# Side-chain replacements in a minibinder for a HEPN domain protein

The target was a HEPN domain-containing protein from Actinomycetes.

Target sequence: MEEAEDRLSLPRPRWANAEIAVWGGASEDDLALAGGYLRVAETAARHWIAHGPDDRMPLPILYNYRHSIELSLKWLIRKAAQCALREGYTGEEDLSPDQLDKRLRTHNITRLADCLNRYLALLDLPKVEQRIDPESWSQLNWLDSEDATGETYRYAVVGHGAGRAPARPVQQNVNFYEQVNELHKLAHLLWGGYSAHLGEYENWQIEYMEAMDTAGY

Starting binder sequence: MKDKIRELFLKEFGDKLDLLDVTETEEGDKIAINVFFILKDSDEASFFINFIFDPSGKLVKYRAAIEGEEGRAEEEAQVDFLIEQVKELSR

The two are predicted to dock like this:
């Protein structure tokens, strides 16, 4: 009689502490998590390609890309706000961490993208870098049109009360390969490209401020 | 118009607001006034409303939604009331 036939049976790891995962602590942030969701989405997409179509996998894969994008946007918003405060921002919008925690309590992609645009515009960057690039902006608006509240890739039925309805009421053939490639490009650009750019900007700010007084040019 | 909309939401929700953001964005020839707010009595619910105006200042479209919590019918009715007032402002 088999007892554990429905358990995951993985080979034992071949190196020390490979059984152990480590998470949490002060260095854990939304960018690190976004990278994790991106890696899971990519890994599952590669599996789907390699092992033939399994129509149950695409929506979870798309959800992981969406969630990576959401977390990347939130991290970028916080970083841009930090940079604006470091430059002496005194505008009417409160950019403090406590207010950002409240402001970012949303899954709405367009709201997050608009917020990032507003904060990029506060930075002393070339004008083209003071907003999300047009291709990414278009992709974010498309993603919002597909899933404005973060529910569409997760559930068969979405909405509340009288507005409760099937998420995908009409059966469709979808070019999943193209959607994955587009979402991966977007997710990777936000997670890797935009984050690196703002990180370099922040490093420049710190160096510049240590060398300069508060009088501006 | 942004300041007028902000005052309407402040007046209607008053001390119940934990955060109220009213922002303006430009999309081509249209102006969007975006409202986001959360209430002190909820850790989960958030509300957003997008008002889209044409170049003449006329409201041509709006969207409103709540995230995170069901059963906020009173607040939804208050938002509906404010949407009607914004329509009046844009005449």
């Amino acid at each position: 009689m088999e007892e554990a036939e429905d358990r995951l049976s993985l080979p034992r790891p071949r190196w020390a502490n490979a059984e152990i995962a480590v998470w949490g602590g002060a260095s854990e942030d939304d960018l690190a998590l976004a990278g994790g969701y991106l890696r899971v989405a990519e890994t599952a997409a590669r599996h789907w390609i390699a092992h033939g179509p399994d129509d149950r996998m695409p929506l979870p894969i798309l959800y992981n890309y969406r969630h990576s994008i959401e977390l990347s946007l939130k991290w970028l918003i916080r970083k841009a706000a930090q940079c604006a405060l470091r430059e002496g921002y005194t505008g009417e919008e409160d950019l403090s961490p406590d207010q950002l925690d409240k402001r970012l309590r949303t899954h709405n992609i367009t709201r997050l993208a608009d917020c990032l645009n507003r904060y990029l515009a506060l930075l002393d960057l070339p004008k083209v870098e003071q907003r999300i690039d047009p291709e990414s902006w278009s992709q974010l608006n498309w993603l919002d049109s597909e899933d404005a509240t973060g529910e569409t890739y997760r559930y068969a039925v979405v909405g509340h009360g009288a507005g409760r309805a099937p998420a995908r009421p009409v059966q469709q053939n979808v070019n999943f390969y193209e959607q994955v490639n587009e979402l991966h490009k977007l997710a990777h650009l936000l997670w890797g490209g935009y984050s690196a750019h703002l990180g370099e900007y922040e490093n420049w700010q710190i160096e510049y401020m240590e060398a300069m007084d508060t009088a501006g040019y | 118009m942004k300041d007028k909309i902000r005052e309407l939401f402040l007046k209607e929700f008053g001390d119940k607001l934990d955060l109220l953001d009213v922002t303006e964005t430009e999309e081509g020839d249209k102006i969007a006034i975006n409202v986001f707010f959360i209430l002190k009595d909820s850790d989960e619910a958030s509300f957003f409303i997008n008002f889209i105006f044409d170049p003449s200042g006329k409201l041509v479209k709006y969207r409103a939604a709540i995230e995170g919590e069901e059963g906020r019918a009173e607040e939804e009715a208050q938002v509906d009331f404010l949407i009607e007032q914004v329509k009046e402002l844009s005449r």

Nothing was measured in the lab: every structure and outcome here was a computed prediction.

## p.Glu7Asp/p.Asp18Ser/p.Ser46Ala

In the binder, Glu7 of helix 1 had no lasting target contact. Asp18 on strand 1 lay against target Lys102 and formed a salt bridge with it, while Ser46 on strand 3 hydrogen-bonded to the backbone of target Arg105.

The variant scored below the starting design, which remained the running best. No reliable binding arrangement emerged. Losing the charge at 18 or the hydroxyl at 46 could each have explained this.

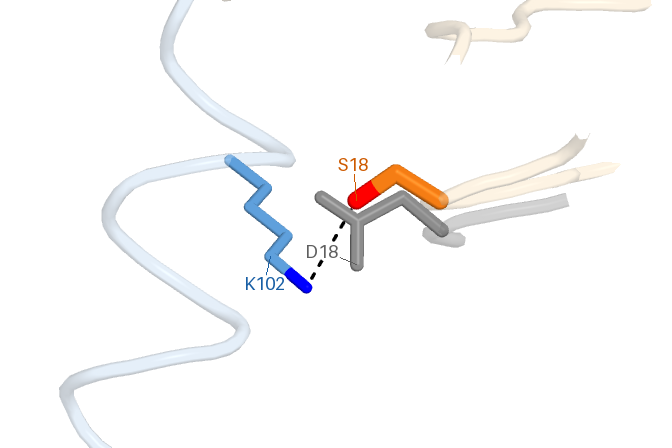
The p.Asp18Ser site beside target Lys102, with the old side chain gray, the new one orange and target residues blue. Here and below, any dashes link polar atoms that lie close in one sampled model; the text counts only contacts that most of the models share.

## p.Leu19Glu/p.Ile38Gln/p.Glu67Trp

Binder Leu19 on strand 1 grazed target Gln99, Lys102 and Arg103, and Ile38 on strand 2 rested against target Lys102 and Arg105. On strand 4, Glu67 hydrogen-bonded to target Thr106 and the His107 backbone.

These replacements were expected to reduce affinity and were dropped. The new contacts were uncertain, but tryptophan cannot accept hydrogen bonds as a carboxylate does, and the other two changes put polar groups where hydrocarbon had been.

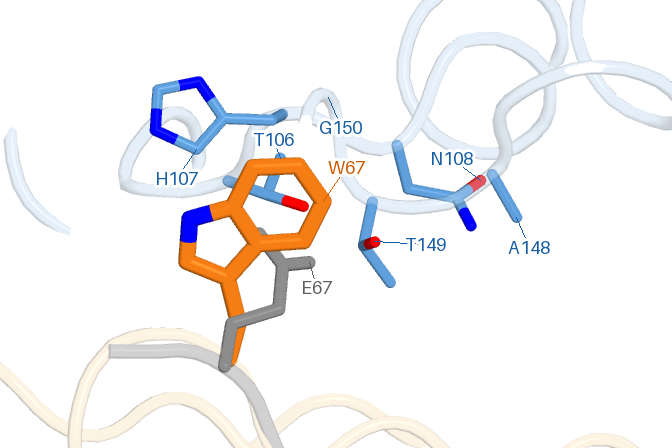
Here p.Glu67Trp is overlaid on the earlier pose, near target Thr106, His107 and Thr149.

## p.Glu27Val/p.Ser42Glu/p.Glu70Gln

On binder strand 1, Glu27 only brushed target Trp137. In the binder's loops, Ser42 made a backbone hydrogen bond to target Arg105, and Glu70 leaned on target His160.

By the model, this variant was less likely to bind, and it was set aside. It could not be placed with confidence, and the old contacts did not single out a cause.

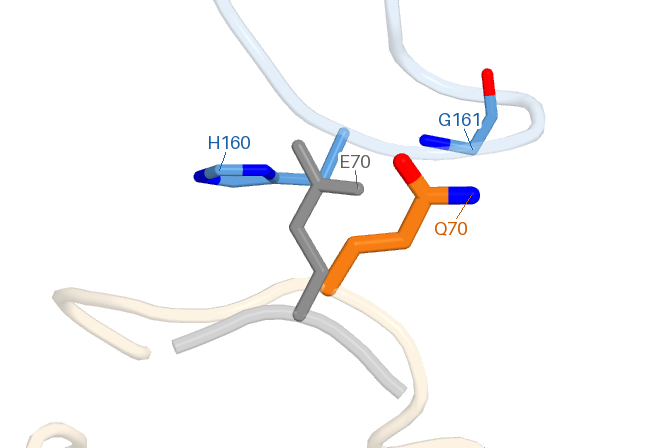
The p.Glu70Gln site with target His160 and Gly161.

## p.Asp21Ala/p.Thr23Ile/p.Ser42Ala

Binder Asp21 on strand 1 formed salt bridges with target Arg103 and Arg111, although it also sat near the target's like-charged Glu93. Along the same strand, Thr23 touched target Arg118, while loop residue Ser42 bonded through its backbone to target Arg105.

The combination was predicted to be deleterious and was not kept. Its docking was unresolved. Possibly the lost salt bridges outweighed any relief from repulsion.

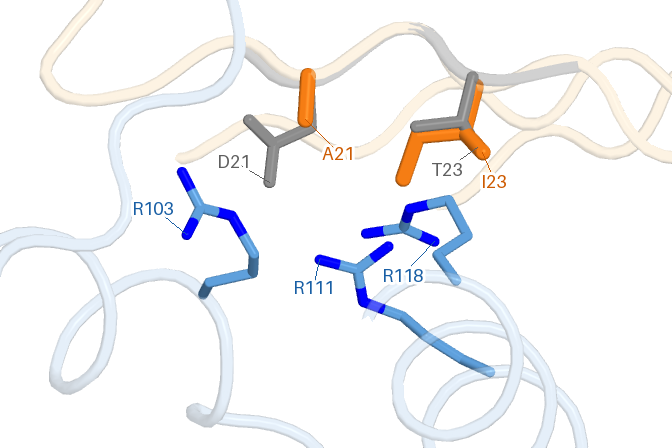
An overlay of p.Asp21Ala/p.Thr23Ile on the earlier pose, with target Arg103, Arg111 and Arg118.

## p.Asp18Tyr/p.Phe48Tyr/p.Glu70Asn

The binder's Asp18 paired with target Lys102, its Phe48 on strand 3 met target Asn108, and its Glu70 lay against target His160.

The result was expected to be a weaker binder, so the starting design stayed. No dependable complex was obtained. Removing the charge at 18 was again a plausible cause, though inseparable from the other replacements.

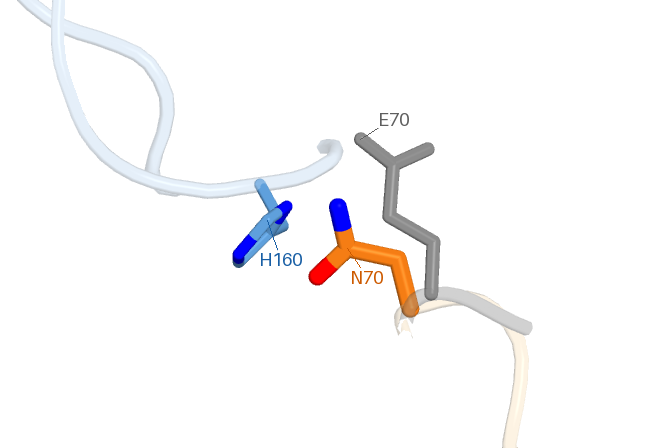
Target His160 beside p.Glu70Asn, superimposed on the earlier pose.

## p.Ile38Asp/p.Ala45Tyr/p.Glu70Asn

Binder Ile38 contacted target Lys102 and Arg105, and the backbone of loop residue Ala45 hydrogen-bonded to that same arginine. Binder Glu70 touched target His160.

This variant scored below the running best and was discarded, its position on the target unclear. Aspartate might seem suited to two basic neighbours, but lysine and arginine also have long hydrocarbon stems, which may have preferred a nonpolar partner.

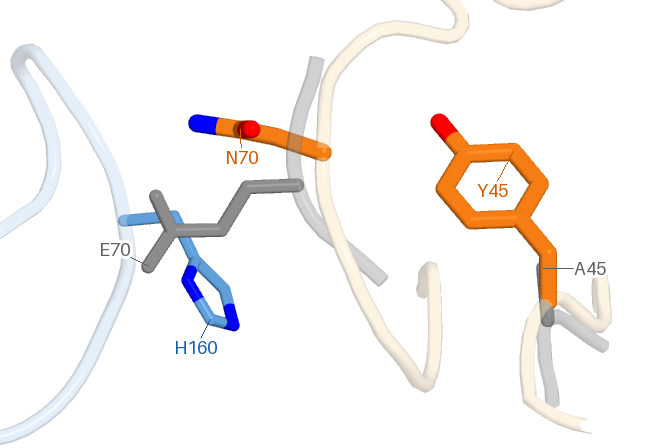
The replacements p.Ala45Tyr/p.Glu70Asn laid onto the earlier pose, with target His160.

## p.Asp3Glu/p.Ile66His/p.Gly71Asp

Binder Asp3 sat in helix 1, Ile66 on strand 4 and Gly71 in a loop. None touched the target consistently.

Together the replacements were expected to enhance affinity, and the variant became the running best. Binder His66 lay against target His160 and hydrogen-bonded to it, Asp71 grazed target Gly161, and Glu3 stayed out of contact. Elsewhere, the binder's Gly68 backbone bonded to His160 and its Phe48 reached target Ala148 and Thr149, while the backbone bonds from binder Ser42, Asp43 and Ala45 to target Arg105 disappeared. A closer fit around His160 may have outweighed that loss, but no single replacement could be credited.

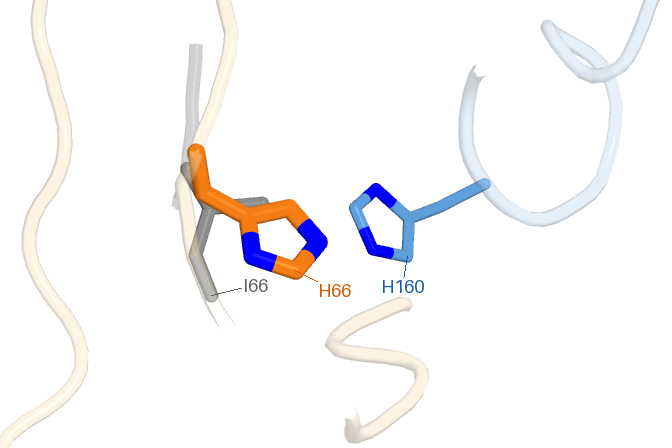
The p.Ile66His site next to target His160.

## p.Asp21Trp/p.Phe36Ser/p.Ser46Glu

Binder Asp21 paired with target Arg103 and Arg111, Phe36 on strand 2 pressed against target Thr106 and Arg111, and Ser46 bonded to the target's Arg105 backbone.

The model made this variant far less likely to bind, and it was rejected. It had no convincing placement, perhaps because charge pairing, aromatic packing and a hydrogen bond were all disturbed at once.

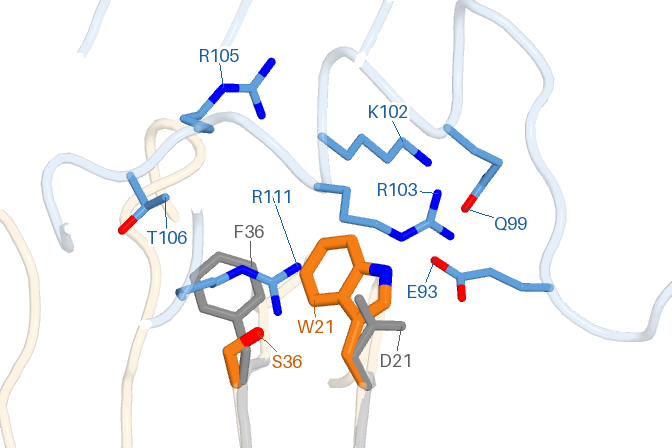
An overlay of p.Asp21Trp/p.Phe36Ser on the earlier pose, among target residues including Arg103, Thr106 and Arg111.

## p.Phe36Leu

Here only binder Phe36 changed, exchanging the ring that met target Thr106 and Arg111 for a smaller, branched side chain.

The replacement was predicted to be strongly deleterious, so phenylalanine stayed. New contacts could not be assigned reliably. Hydrophobicity alone was apparently insufficient: a broad, flat ring can cover threonine and arginine surfaces in a way leucine probably could not.

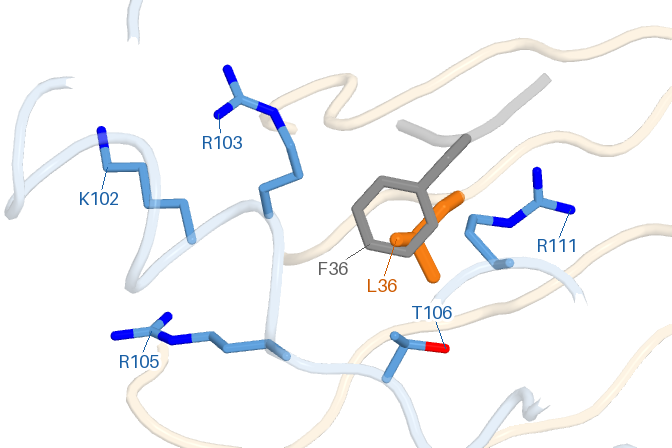
The p.Phe36Leu site with target Lys102, Arg103, Arg105, Thr106 and Arg111.

## p.Glu44Gln

In the running best, binder loop residue Glu44 formed a salt bridge with target Arg105. Glutamine offered similar size without the charge.

The change was predicted to be neutral and was not carried forward. Gln44 still rested on Arg105, and binder Leu19 settled against target Lys102. The salt bridge seemed dispensable, or the new packing made up for it.

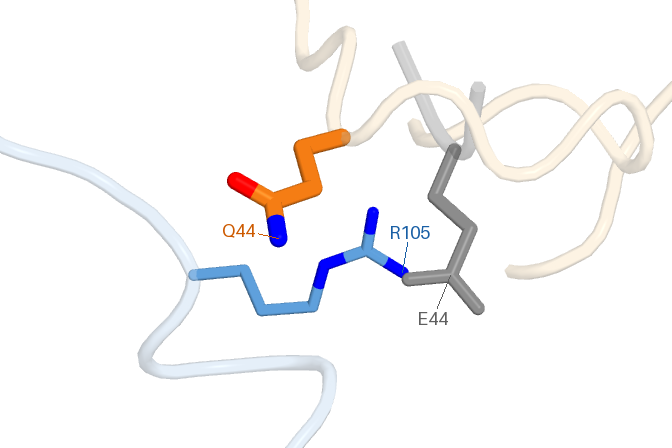
Target Arg105 alongside p.Glu44Gln.

## p.Leu19Lys

Binder Leu19 made only glancing contact with target Gln99, Lys102, Arg103 and Arg111.

With lysine there, the design was expected to be a much weaker binder, and leucine was retained. No trustworthy pose was found. A positive charge facing this basic patch was probably repelled, which suggested that even a lightly engaged position could be tightly constrained.

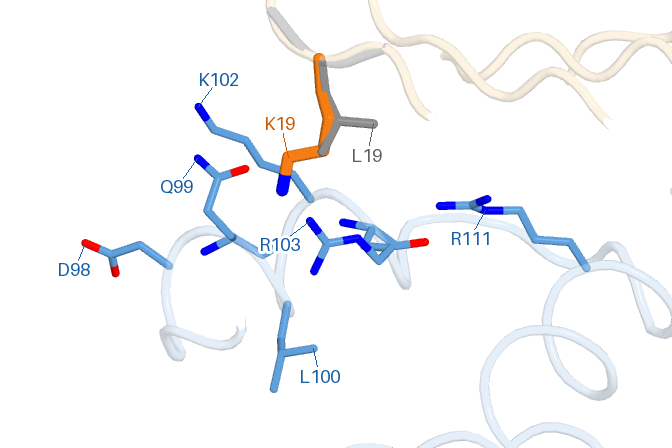
Here p.Leu19Lys is laid onto the earlier pose, near target Gln99, Lys102, Arg103 and Arg111.

## p.Glu44Arg/p.Arg63Ile/p.Glu70Tyr

Binder Glu44 paired with target Arg105, and binder Arg63 on strand 4 formed a salt bridge with target Asp144. The binder's Glu70 now only skimmed target His160.

The variant scored far below the running best and was dropped. Its geometry was uncertain, but likely liabilities were a positive charge beside Arg105 and the loss of Asp144's partner.

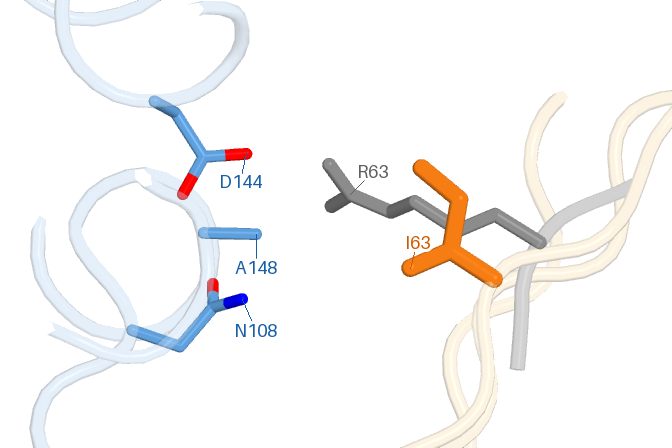
The p.Arg63Ile site with target Asn108, Asp144 and Ala148.

## p.Ile38Leu

At this stage, binder Ile38 was packed against target Lys102 alone. Leucine has the same atoms but branches one carbon farther from the backbone.

This replacement was expected to enhance affinity greatly, and it joined the running best. Leu38 contacted both Lys102 and target Arg105, the backbones of binder Ser42 and Asp43 regained their hydrogen bonds to Arg105, and binder Leu19 closed onto Lys102. The shifted branch may have supported the arginine where the loop could reach it. Because it changed alone, Leu38 could take the credit.

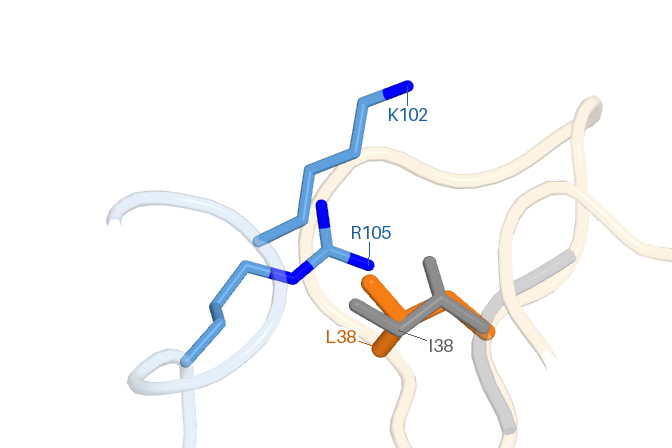
The p.Ile38Leu site beside target Lys102 and Arg105.

## p.Glu27Thr/p.Leu38Trp/p.Arg63Leu

Binder Glu27 now hydrogen-bonded to target Trp137, Leu38 lay against target Lys102 and Arg105, and Arg63 paired with target Asp144.

Binding became much less likely, by the model, and the running best was unchanged. The variant lacked a credible docked position. Tryptophan may have been too bulky at 38, though losing either charged side chain could also have mattered.

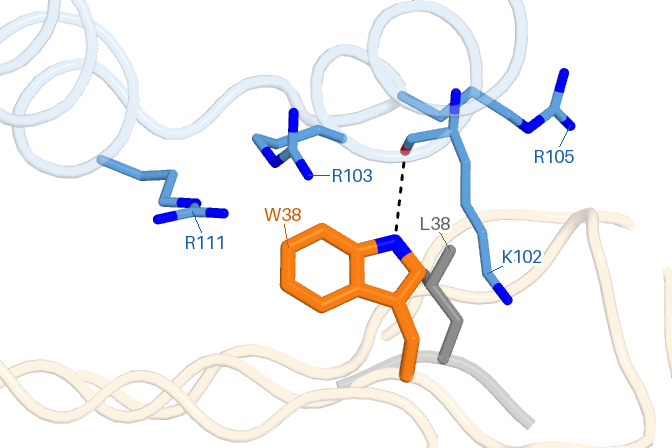
Target Lys102, Arg103, Arg105 and Arg111 around p.Leu38Trp.

## p.Asp18Glu/p.Glu27Leu/p.Glu70Leu

The binder's Asp18 held its salt bridge to target Lys102, its Glu27 bonded to target Trp137, and its Glu70 brushed target His160.

A large reduction in affinity was predicted, and the set was not adopted. With no clear pose, the cause remained open. Glutamate preserved the charge at 18 but altered its reach, while the leucines removed acidic groups from a binder facing a largely basic site.

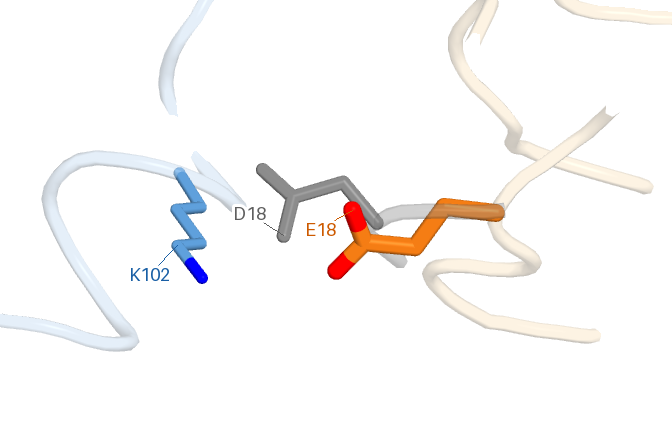
An overlay of p.Asp18Glu on the earlier pose, with target Lys102.

## p.Glu44Asp/p.Ala64Pro/p.His66Ile

Binder Glu44 by now only grazed target Arg105. On strand 4, Ala64 had no steady partner in the target, whereas His66 touched and hydrogen-bonded to target His160. Isoleucine at 66 restored the starting residue.

The combination was predicted to be beneficial and became the running best. Binder Asp44 still grazed Arg105, Pro64 made no lasting contact, and Ile66 lightly touched target Thr149. Binder Leu19 gained contact with target Arg103, and Asp21 gained a salt bridge to target Arg118 while nearing target Glu93. Binder Phe48 left target Ala148 and Thr149.

The replaced residues' own contacts did not explain the gain. Proline often disrupts strands, but here it may have adjusted how the sheet met the target. The His66 hydrogen bond was evidently not essential.

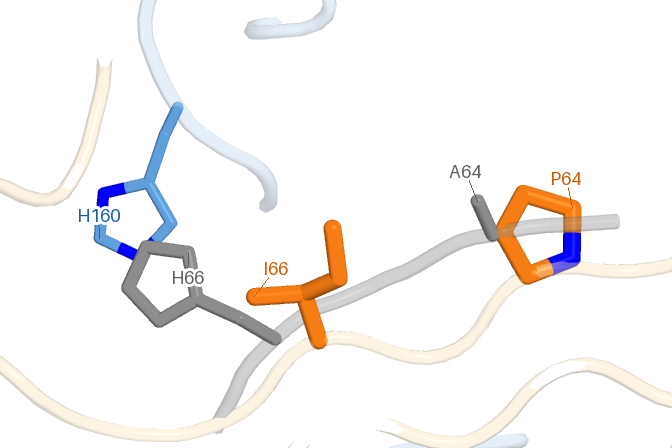
The p.Ala64Pro/p.His66Ile sites with target His160.

## p.Leu19Phe/p.Asn34Ser/p.Glu67Tyr

Binder Leu19 rested on target Lys102 and Arg103, and Asn34 on strand 2 just reached target Asp114. Binder Glu67 nestled against target Thr106, His107 and Thr149, hydrogen-bonding to Thr106 and the His107 backbone.

This variant scored far below the running best and was discarded. The binder shifted: Phe19 contacted target Gln99, Lys102 and Arg103, but Ser34 lost touch and Tyr67 merely brushed Thr149. Binder Asp21 lost its packing with target Arg111 and its bridge to Arg118, and binder Thr23 lost a hydrogen bond to Asp114. Removing the Glu67 anchor, or wedging in a larger residue at 19, may have displaced the sheet.

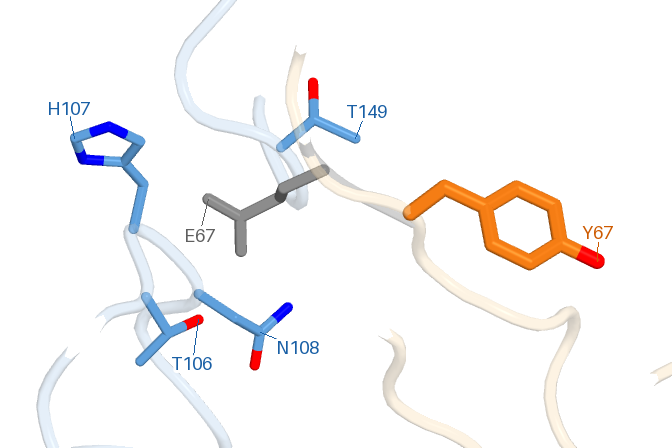
The p.Glu67Tyr site with target Thr106, His107, Asn108 and Thr149.

## p.Asp44Trp

Binder loop residue Asp44 had only marginal contact with target Arg105.

Tryptophan was expected to reduce affinity, so aspartate stayed. Trp44 touched Arg105 just as lightly, leaving the decline unexplained by contacts. A large ring with little to bury against may have suited the loop poorly.

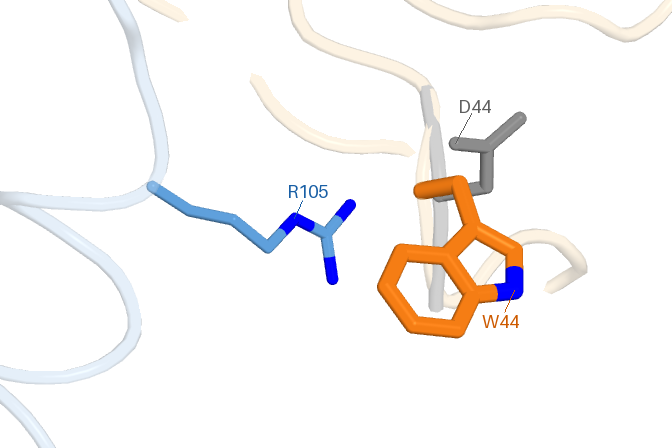
Target Arg105 next to p.Asp44Trp.

## The final design and what the target favored

The overall best carried p.Asp3Glu/p.Ile38Leu/p.Glu44Asp/p.Ala64Pro/p.Gly71Asp. It scored far above the starting design, and its interface was confidently predicted.

Final binder sequence: MKEKIRELFLKEFGDKLDLLDVTETEEGDKIAINVFFLLKDSDDASFFINFIFDPSGKLVKYRPAIEGEEDRAEEEAQVDFLIEQVKELSR

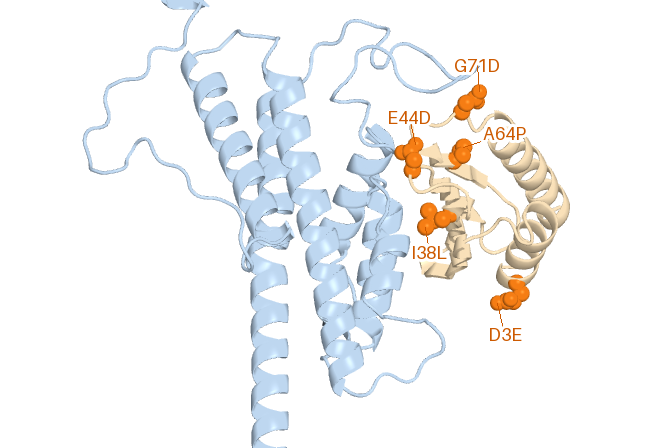
The whole final complex, with the target pale blue, the binder pale orange and side chains that differ from the start as orange spheres.

The predictions favored a binder sheet that met the target's lysine and arginines with both nonpolar packing and negative charge. The clearest evidence came from single replacements. Binder position 36 favored an aromatic ring, which lay against target Arg103, Thr106 and Arg111. Position 38 favored leucine over isoleucine beside target Lys102 and Arg105, and position 19 favored leucine over lysine.

Polar contacts surrounded this core. Binder Asp18 paired with target Lys102, Asp21 with target Arg111 and Arg118, and Arg63 with target Asp144. Hydrogen bonds joined binder Thr23 to target Asp114, Ser46 and the preceding loop to target Arg105, Glu67 to target Thr106 and His107, and the Gly68 backbone to target His160. Binder Glu27 lay against target Trp137, and Phe48 against target Asn108, Thr110 and Arg111. The predictions supported keeping these side chains, though those tested were only ever changed in combinations.

The changes to avoid, by the model, were positive charge at binder position 19, leucine in place of the ring at 36, and tryptophan at the otherwise more tolerant position 44. Less certainly, the predictions also disfavored polar or oversized residues at 38, aromatic residues at 67, and removal of the charges at 18, 21 and 63.